Nanobody substitutions against an ANR family regulator from Shewanella

The site on this target, an ANR family transcriptional regulator from Shewanella, posed a problem of mixed chemistry. Its largely helical surface placed aromatic rings and small alanines among glutamines, glutamates and arginines. A binder had to cover the oily parts while compensating the polar groups for the water they would lose.

The target sequence was: MKNKLNQQSLLALSIRQEAAELERSGAALHAASKWQQAAFACQDFNEREWCERRAAFCQTRFMKKSA

The starting nanobody sequence was: QVQLVESGGGLVQPGGSLRLSCAASGITLEGNNVGWYRQAPGKQRELVARSINDILIFYADSVKGRFTISRDNDKSTVYLQMNSLKPEDTAVYYCNILHINPETGGAEYSWGQGTQVTVSS

This is the structural model for those sequences.
């Protein structure tokens, strides 16, 4: 049975949704952190890479805001 | 021309320790996202540790409490201290930098060639 894999996929989706909400609200550093958390929950390489790239974009926006 | 060269891998008994180093050239580590991945035979490459600005540090659950990522920006070197090693840690370990390419605006990975870590009795 693949209950563990299904649960991990649902967890990753939940974290990604939360990260997107933070990003839309302009909380760039919190969004970067949440996207990186999502990357660790992803089991697919492409999904993980996508999440890490979002974290990098959010970090860049945070640094511009802080300047 | 970002270049990453890993070293410090080897054969070690369970419970042992290794310190991996990753020498970076062509990029400043300060302000960049550095990390370590690993790949065991027949498996997908997996994320082990990520350090964002030395402020946000993350680990895979399987290594948390045993592995520590760090960097020395002046020496352009990324480290992975691996303690309490287990046979399931056996893999090729890859140093990684994730940076924004100013020409394309895109986030890009730069990868090293990998260093083999083997944990066996």
């Amino acid at each position: 049975m693949k209950n563990k894999l299904n649960q991990q996929s649902l967890l990753a989706l939940s974290i990604r949704q939360e990260a997107a909400e933070l990003e839309r609200s302009g909380a760039a550093l919190h969004a970067a952190s949440k996207w990186q958390q999502a990357a660790f929950a992803c089991q697919d390489f492409n999904e993980r890479e996508w999440c890490e790239r979002r974290a990098a974009f959010c970090q860049t926006r945070f640094m511009k805001k802080s300047a | 021309q970002v270049q990453l060269v890993e070293s410090g891998g080897g054969l070690v008994q369970p419970g042992g320790s290794l310190r991996l180093s990753c020498a970076a050239s062509g990029i400043t580590l300060e302000g960049n996202n550095v990390g370590w991945y690993r790949q065991a035979p027949g498996k997908q490459r997996e994320l082990v540790a990520r350090s964002i600005n030395d402020i946000l540090i993350f680990y895979a659950d399987s290594v948390k409490g045993r592995f520590t990522i760090s960097r020395d920006n002046d020496k352009s070197t990324v480290y992975l201290q691996m303690n309490s090693l287990k046979p399931e840690d056996t893999a090729v370990y890859y140093c990684n930098i994730l940076h924004i390419n100013p020409e394309t605006g895109g986030a890009e990975y730069s990868w090293g060639q990998g260093t083999q870590v083997t944990v066996s009795s």

All the structures and outcomes here were computed, and only experiments could confirm them. Residues are numbered sequentially along each chain, without an antibody numbering scheme.

In the starting model, the nanobody's framework and its second binding loop, CDR2, surrounded the target's Phe40, while the third loop, CDR3, lay along the helix carrying Glu52, Arg53 and Ala56. Each mutant was compared with the parent sequence, meaning the best design up to that point, and its substitutions were carried forward only if it ranked better.

The mutant Tyr59→Ile ranked about the same as the parent sequence. This CDR2 position only grazed the target's Phe40 with either side chain, so the aromatic ring probably had little to contribute there.

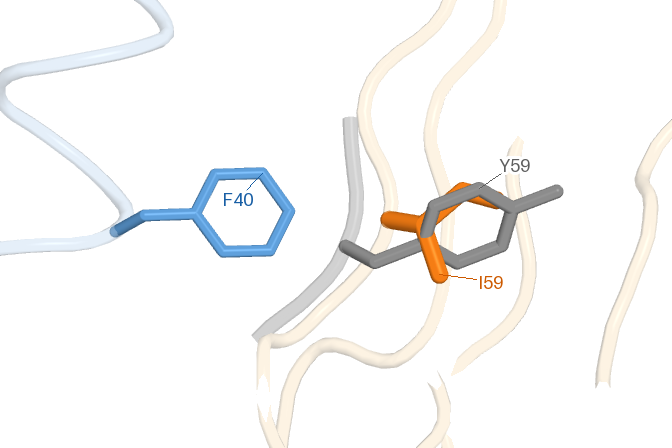
Binder Tyr59→Ile is shown beside target Phe40, with the old side chain in gray, the new one in orange and the target residue in blue. In every panel, a dashed line is a polar contact in that particular model; the text follows the consensus of the predictions, so the two can differ.

Ile55→Leu/Thr104→Ile/Ala107→Gly ranked better and became the parent sequence. In CDR2, Leu55 brushed the target's Leu29, where isoleucine had made no lasting contact. In CDR3, position 104 had no steady partner before or after, and position 107 exchanged packing against the target's Arg53 for a backbone hydrogen bond to it. Glycine may have let the loop settle more comfortably on the helix, but this mutant alone could not separate the three substitutions.

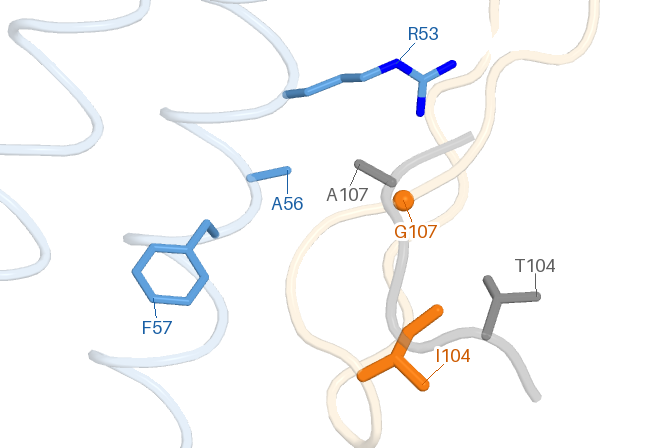
Binder Ala107→Gly and Thr104→Ile are shown with target Arg53, Ala56 and Phe57.

With Gly106→Ser, the ranking was essentially unchanged. Serine kept this CDR3 position's light contacts with target Arg53 and Ala56 but lost those with Phe57 and Thr60. The binder's Gly105 gained a hydrogen bond between its backbone and that of Phe57, while its Leu98 stopped packing against Ala56. These shifts may have offset one another.

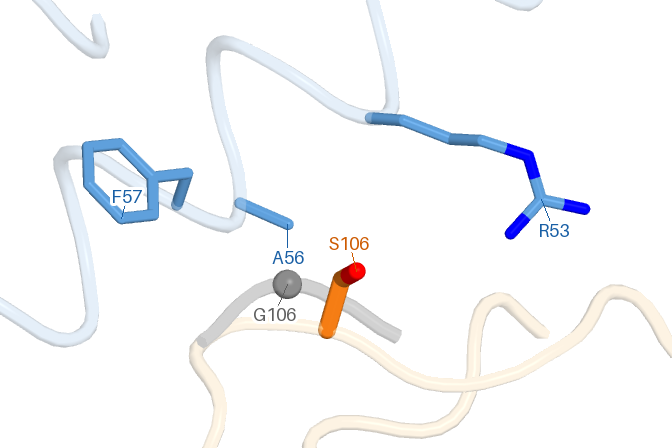
Binder Gly106→Ser is shown with target Arg53, Ala56 and Phe57.

The reversion Gly107→Ala ranked worse, which isolated glycine as a useful part of the parent sequence. Alanine still made the backbone hydrogen bond to the target's Arg53, so that bond did not explain the difference. Glycine needs less room and can adopt backbone angles that are costly for alanine, and either property might have suited this part of CDR3.

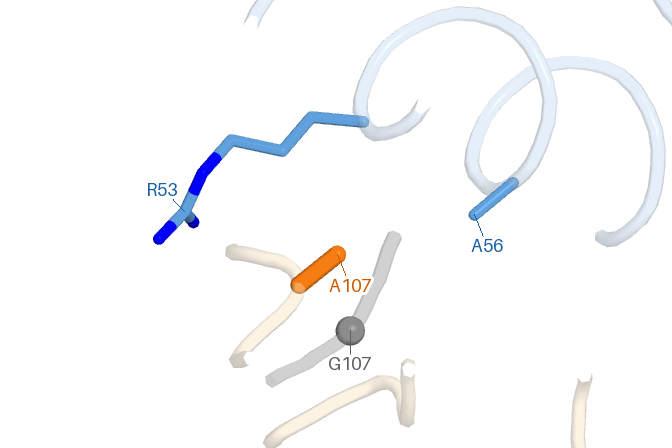
Binder Gly107→Ala is shown with target Arg53 and Ala56.

Phe58→Ser, in CDR2, ranked worse than the parent sequence. The phenyl ring had spread across the target's Ser33, Gln36, Gln37 and Phe40, whereas serine reached only Phe40. A broad ring can cover both an aromatic partner and the carbon portions of polar side chains, and losing that coverage was the likely cost.

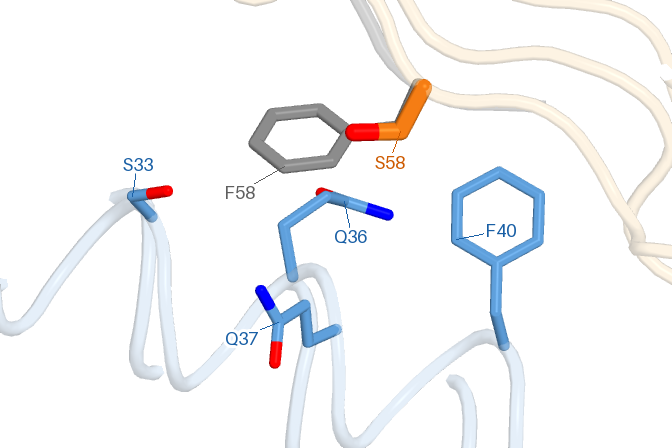
Binder Phe58→Ser is shown with target Ser33, Gln36, Gln37 and Phe40.

The mutant Asn53→Ala/Tyr59→Phe/Ile100→Thr came out about level. Binder positions 53 and 59 stayed in marginal contact with target Gln59 and Phe40, respectively. In CDR3, Ile100 had rested against target Ala56 and Gln59, and the smaller, more polar threonine only skimmed those residues and Thr60. That looser fit was tolerated, at least in this combination.

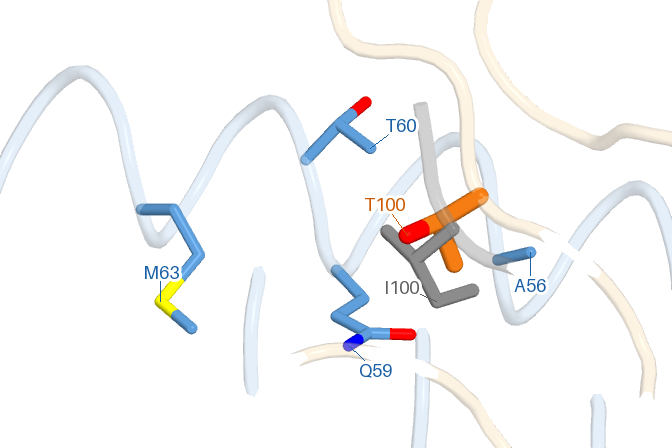
Binder Ile100→Thr is shown with target Ala56, Gln59, Thr60 and Met63.

Ile52→Leu ranked better and was carried into the parent sequence. This CDR2 residue kept its contacts with target Gln36 and Gln59 and now reached Ala32 as well, while the binder's Leu56 gained packing against target Leu29. Leucine has the same atoms as isoleucine but branches one carbon farther from the backbone. The gain therefore probably came from shape, with leucine fitting the space over the small alanine and helping the nearby loop to seat.

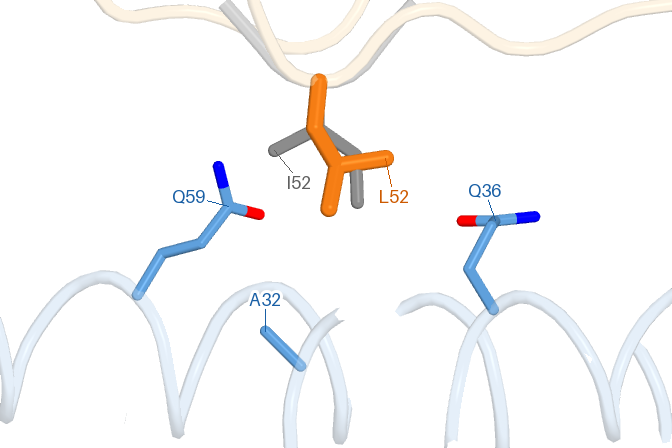
Binder Ile52→Leu is shown with target Ala32, Gln36 and Gln59.

The combination Phe58→Met/Tyr59→Arg/Gly107→Ser ranked worse. Met58 lost the ring's contact with target Ser33, Arg59 stayed at the fringe of Phe40, and Ser107 added a hydrogen bond to Arg53 alongside the backbone one. Elsewhere, the binder's Leu47, Leu52 and Leu56 lost their packing against target Glu52, Ala32 and Leu29, respectively. The new bond apparently could not repay the looser fit, although no single substitution could be blamed.

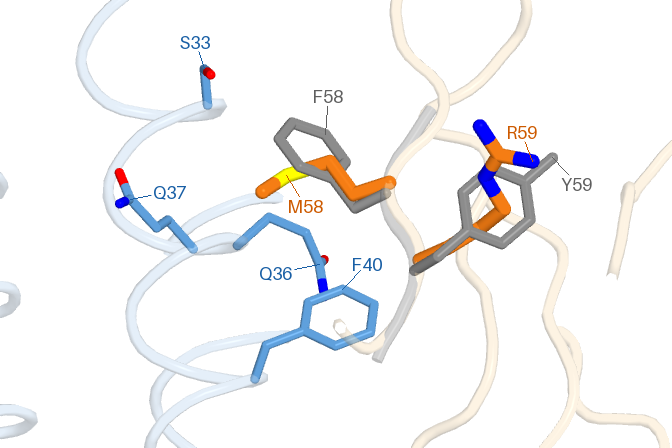
Binder Phe58→Met and Tyr59→Arg are shown with target Ser33, Gln36, Gln37 and Phe40.

Leu52→Phe ranked far worse. Phenylalanine met the same target residues as leucine, Ala32, Gln36 and Gln59, so its partners alone did not account for the drop. The binder's Leu56 came away from target Leu29, while its framework Gln44 gained a hydrogen bond to the backbone of target Phe45. One plausible reading was that the larger, rigid ring fitted poorly and shifted the nanobody on the surface.

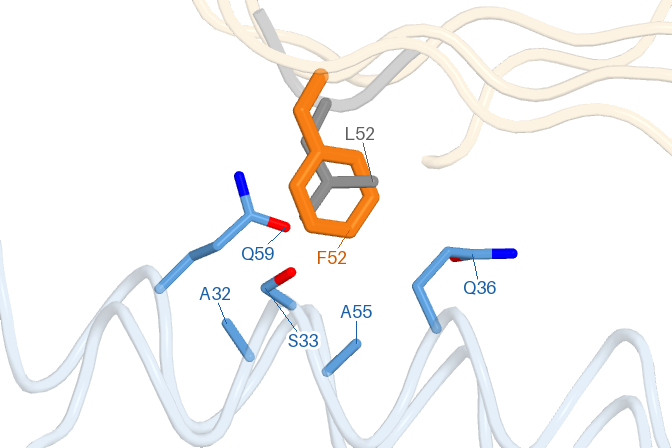
Binder Leu52→Phe is shown with target Ala32, Ser33, Gln36, Ala55 and Gln59.

Gly105→His made no appreciable difference to the ranking. Glycine had lain lightly against target Phe57 and Thr60. Histidine made fuller contact with Phe57, and the binder's Pro102 settled against Thr60. Extra contact from this stretch of CDR3 brought no predicted benefit, perhaps because confining a polar side chain carried its own cost.

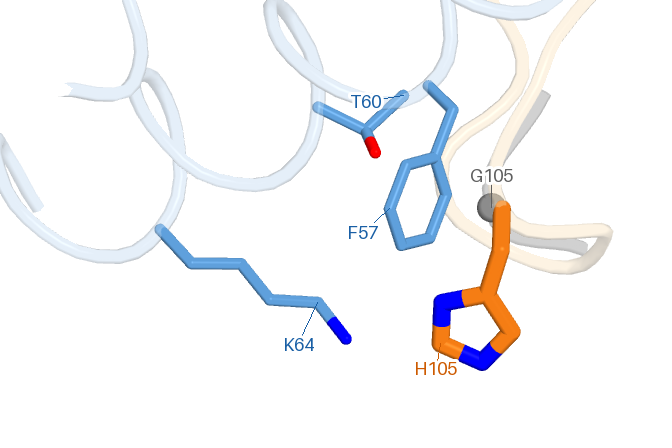
Binder Gly105→His is shown with target Phe57, Thr60 and Lys64.

The mutant Arg50→Lys ranked on a par with the parent sequence. Lysine preserved this CDR2 position's salt bridge to target Glu52 and its packing against Gln36 and Phe40. Other contacts were traded: for example, the binder's Leu52 drew away from target Ala32 and Gln59 while its Leu55 reached Phe62. Either long, positively charged side chain seemed able to serve here.

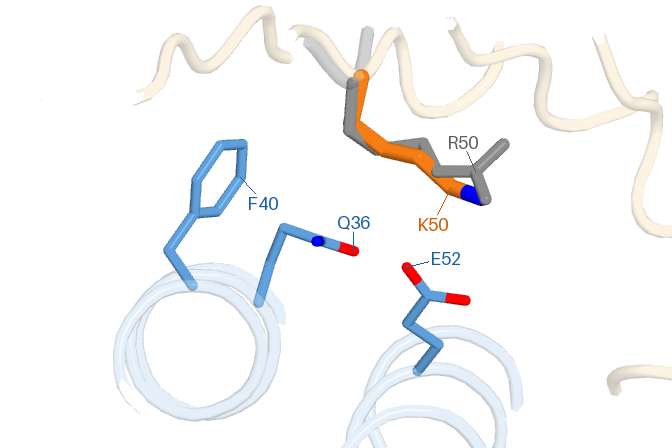
Binder Arg50→Lys is shown with target Gln36, Phe40 and Glu52.

With Leu52→Ile/Gly105→Ala/Gly106→Asp, the design ranked far worse. Isoleucine gave up the contact with target Ala32, and Ala105 only grazed Phe57. Asp106 formed a salt bridge with target Arg53 in place of glycine's light contacts, but the binder's Pro102 lost its packing against Met63. Isoleucine had already ranked below leucine and probably explained part of the loss, and replacing both glycines may also have strained CDR3.

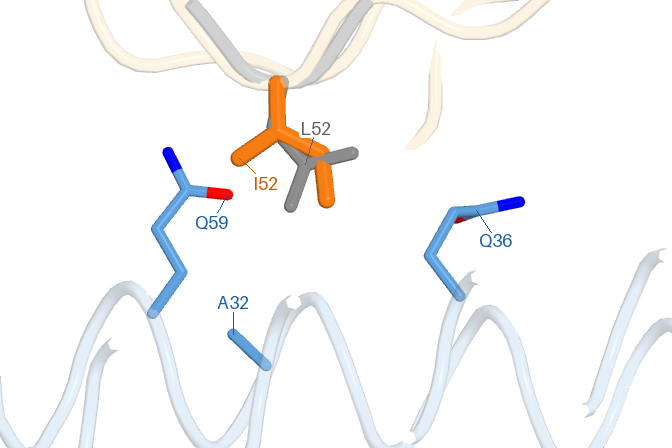
Binder Leu52→Ile is shown with target Ala32, Gln36 and Gln59.

Phe58→Ile/Asn101→Leu/Tyr109→Asn ranked far worse than the parent sequence. Ile58 held on to target Gln36 and Phe40 but lost Ser33 and Gln37, and position 101 lost a faint contact with Thr60. In CDR3, Tyr109 had lain against target Glu49 and Glu52 and hydrogen-bonded to the latter, whereas asparagine offered only a hydrogen bond to Glu49. Removing both aromatic rings probably left too much surface uncovered, though their separate costs were unknown.

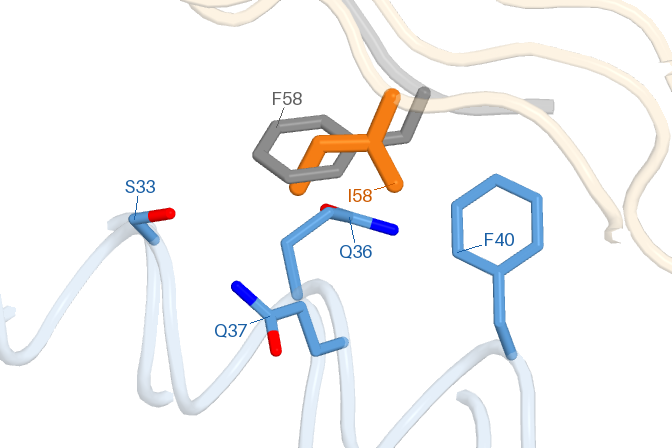
Binder Phe58→Ile is shown with target Ser33, Gln36, Gln37 and Phe40.

After Leu56→Ile, the ranking stayed much as it was. Both side chains rested against the target's Leu29. Unlike position 52, this CDR2 position seemed indifferent to where its hydrophobic side chain branched.

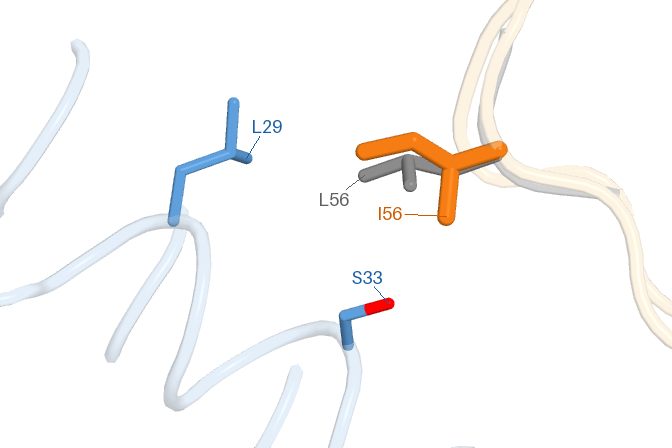
Binder Leu56→Ile is shown with target Leu29 and Ser33.

The mutant Arg50→Ser/Ile100→Trp/Gly105→Gln ranked far worse. Ser50 hydrogen-bonded to target Gln36 and still met Phe40, but the salt bridge to Glu52 was gone. Trp100 extended beyond target Ala56 to Phe57 and Thr60, while Gln105 found no lasting partner. The binder's Leu47 shifted from target Glu52 toward Ala39, and CDR2 lost its packing against Ala32 and Leu29. The missing charge was a reasonable suspect, but the bulky tryptophan could also have disturbed the fit.

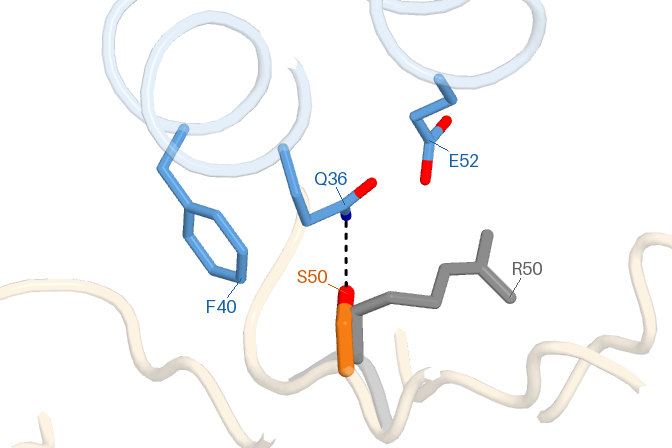
Binder Arg50→Ser is shown with target Gln36, Phe40 and Glu52.

Tyr59→Phe on its own ranked about the same. With or without the hydroxyl, the ring only brushed the target's Phe40, in keeping with a peripheral role. The binder's Pro102 lost its packing against target Met63 without an evident penalty.

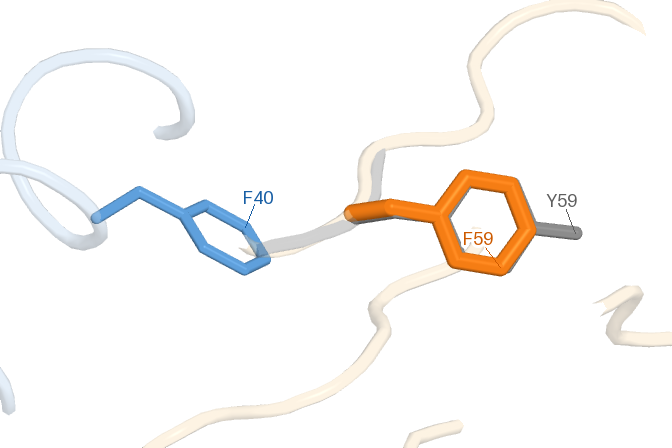
Binder Tyr59→Phe is shown with target Phe40.

Together, Leu56→Val/Asn101→Leu/Tyr109→Asn ranked worse. The shorter Val56 no longer reached target Leu29 and merely skimmed Ser33, while position 101 stayed in light contact with Thr60. Asn109 lost tyrosine's packing and its hydrogen bond to target Glu52, leaving faint contacts with Glu49 and Arg53. Both mutants carrying Asn109 thus fell behind, which suggested that tyrosine mattered, although both also carried Leu101 and another substitution.

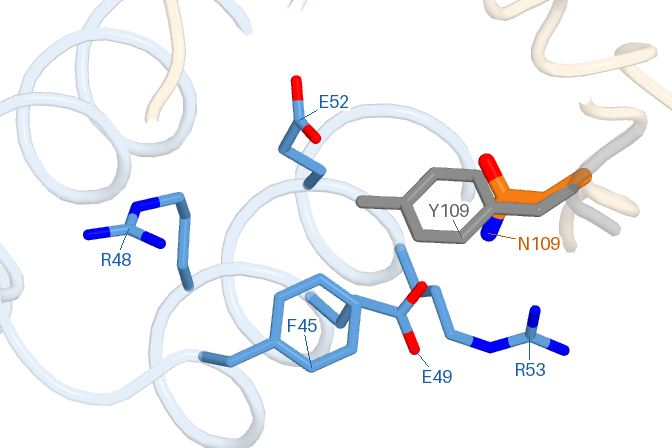
Binder Tyr109→Asn is shown with target Phe45, Arg48, Glu49, Glu52 and Arg53.

Asn33→Ser, in the first binding loop, CDR1, ranked far worse. Asparagine had hydrogen-bonded to the target's Gln59, and serine made no stable contact at all. The binder's Leu52 also left Gln59 and met Ala55, as its Asn53 moved against Gln59. Serine was probably too short to replace the amide, whose bond may have helped to position the target's glutamine against CDR2.

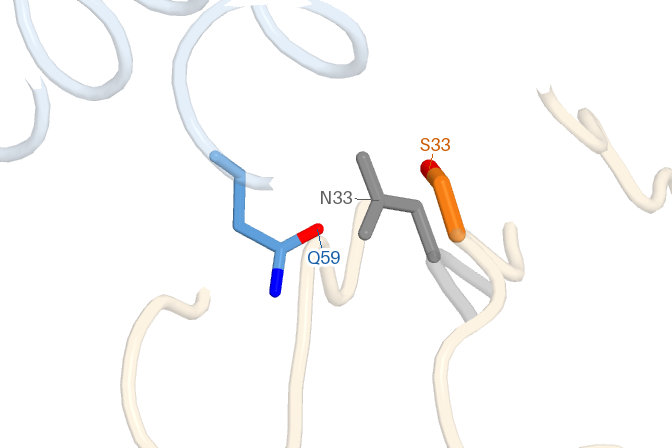
Binder Asn33→Ser is shown with target Gln59.

The best design overall carried Ile52→Leu/Ile55→Leu/Thr104→Ile/Ala107→Gly. It ranked far better than the starting nanobody, and its interface was predicted with moderate confidence. Single substitutions supported Leu52 and Gly107, whereas Leu55 and Ile104 were never tested separately.

Its sequence was: QVQLVESGGGLVQPGGSLRLSCAASGITLEGNNVGWYRQAPGKQRELVARSLNDLLIFYADSVKGRFTISRDNDKSTVYLQMNSLKPEDTAVYYCNILHINPEIGGGEYSWGQGTQVTVSS

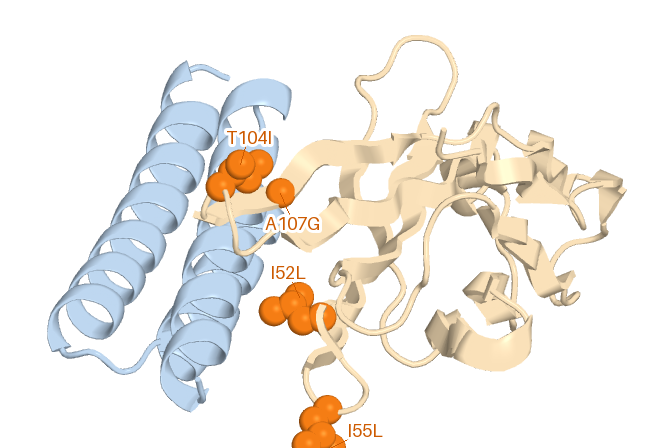
The whole final complex is shown with the target in pale blue, the binder in pale orange and the side chains that differ from the start as orange spheres.

For this target, the predictions favored a binder with an amide at position 33 that could reach the target's Gln59, a leucine at 52 fitting against Ala32, Gln36 and Gln59, a broad aromatic ring at 58 spanning Ser33 to Phe40, and a glycine at 107 beside Arg53. Around the target's Glu52, they appeared to favor a long positive side chain at binder position 50, either arginine or lysine, and a tyrosine at 109, although those features were removed only in combined mutants. The framework's Tyr37, Arg45, Leu47, Ala60 and Trp111 also supported the modelled interface but were never varied.

Binder position 59 tolerated isoleucine or phenylalanine, and position 56 accepted leucine or isoleucine. The predictions argued against serine at 33 or 58, phenylalanine or isoleucine at 52, and even an added methyl group at 107. Mutants with a new side-chain hydrogen bond or salt bridge to the target's Arg53 still ranked worse when packing was lost elsewhere, so the predictions favored refining shape while preserving the polar contacts already in place.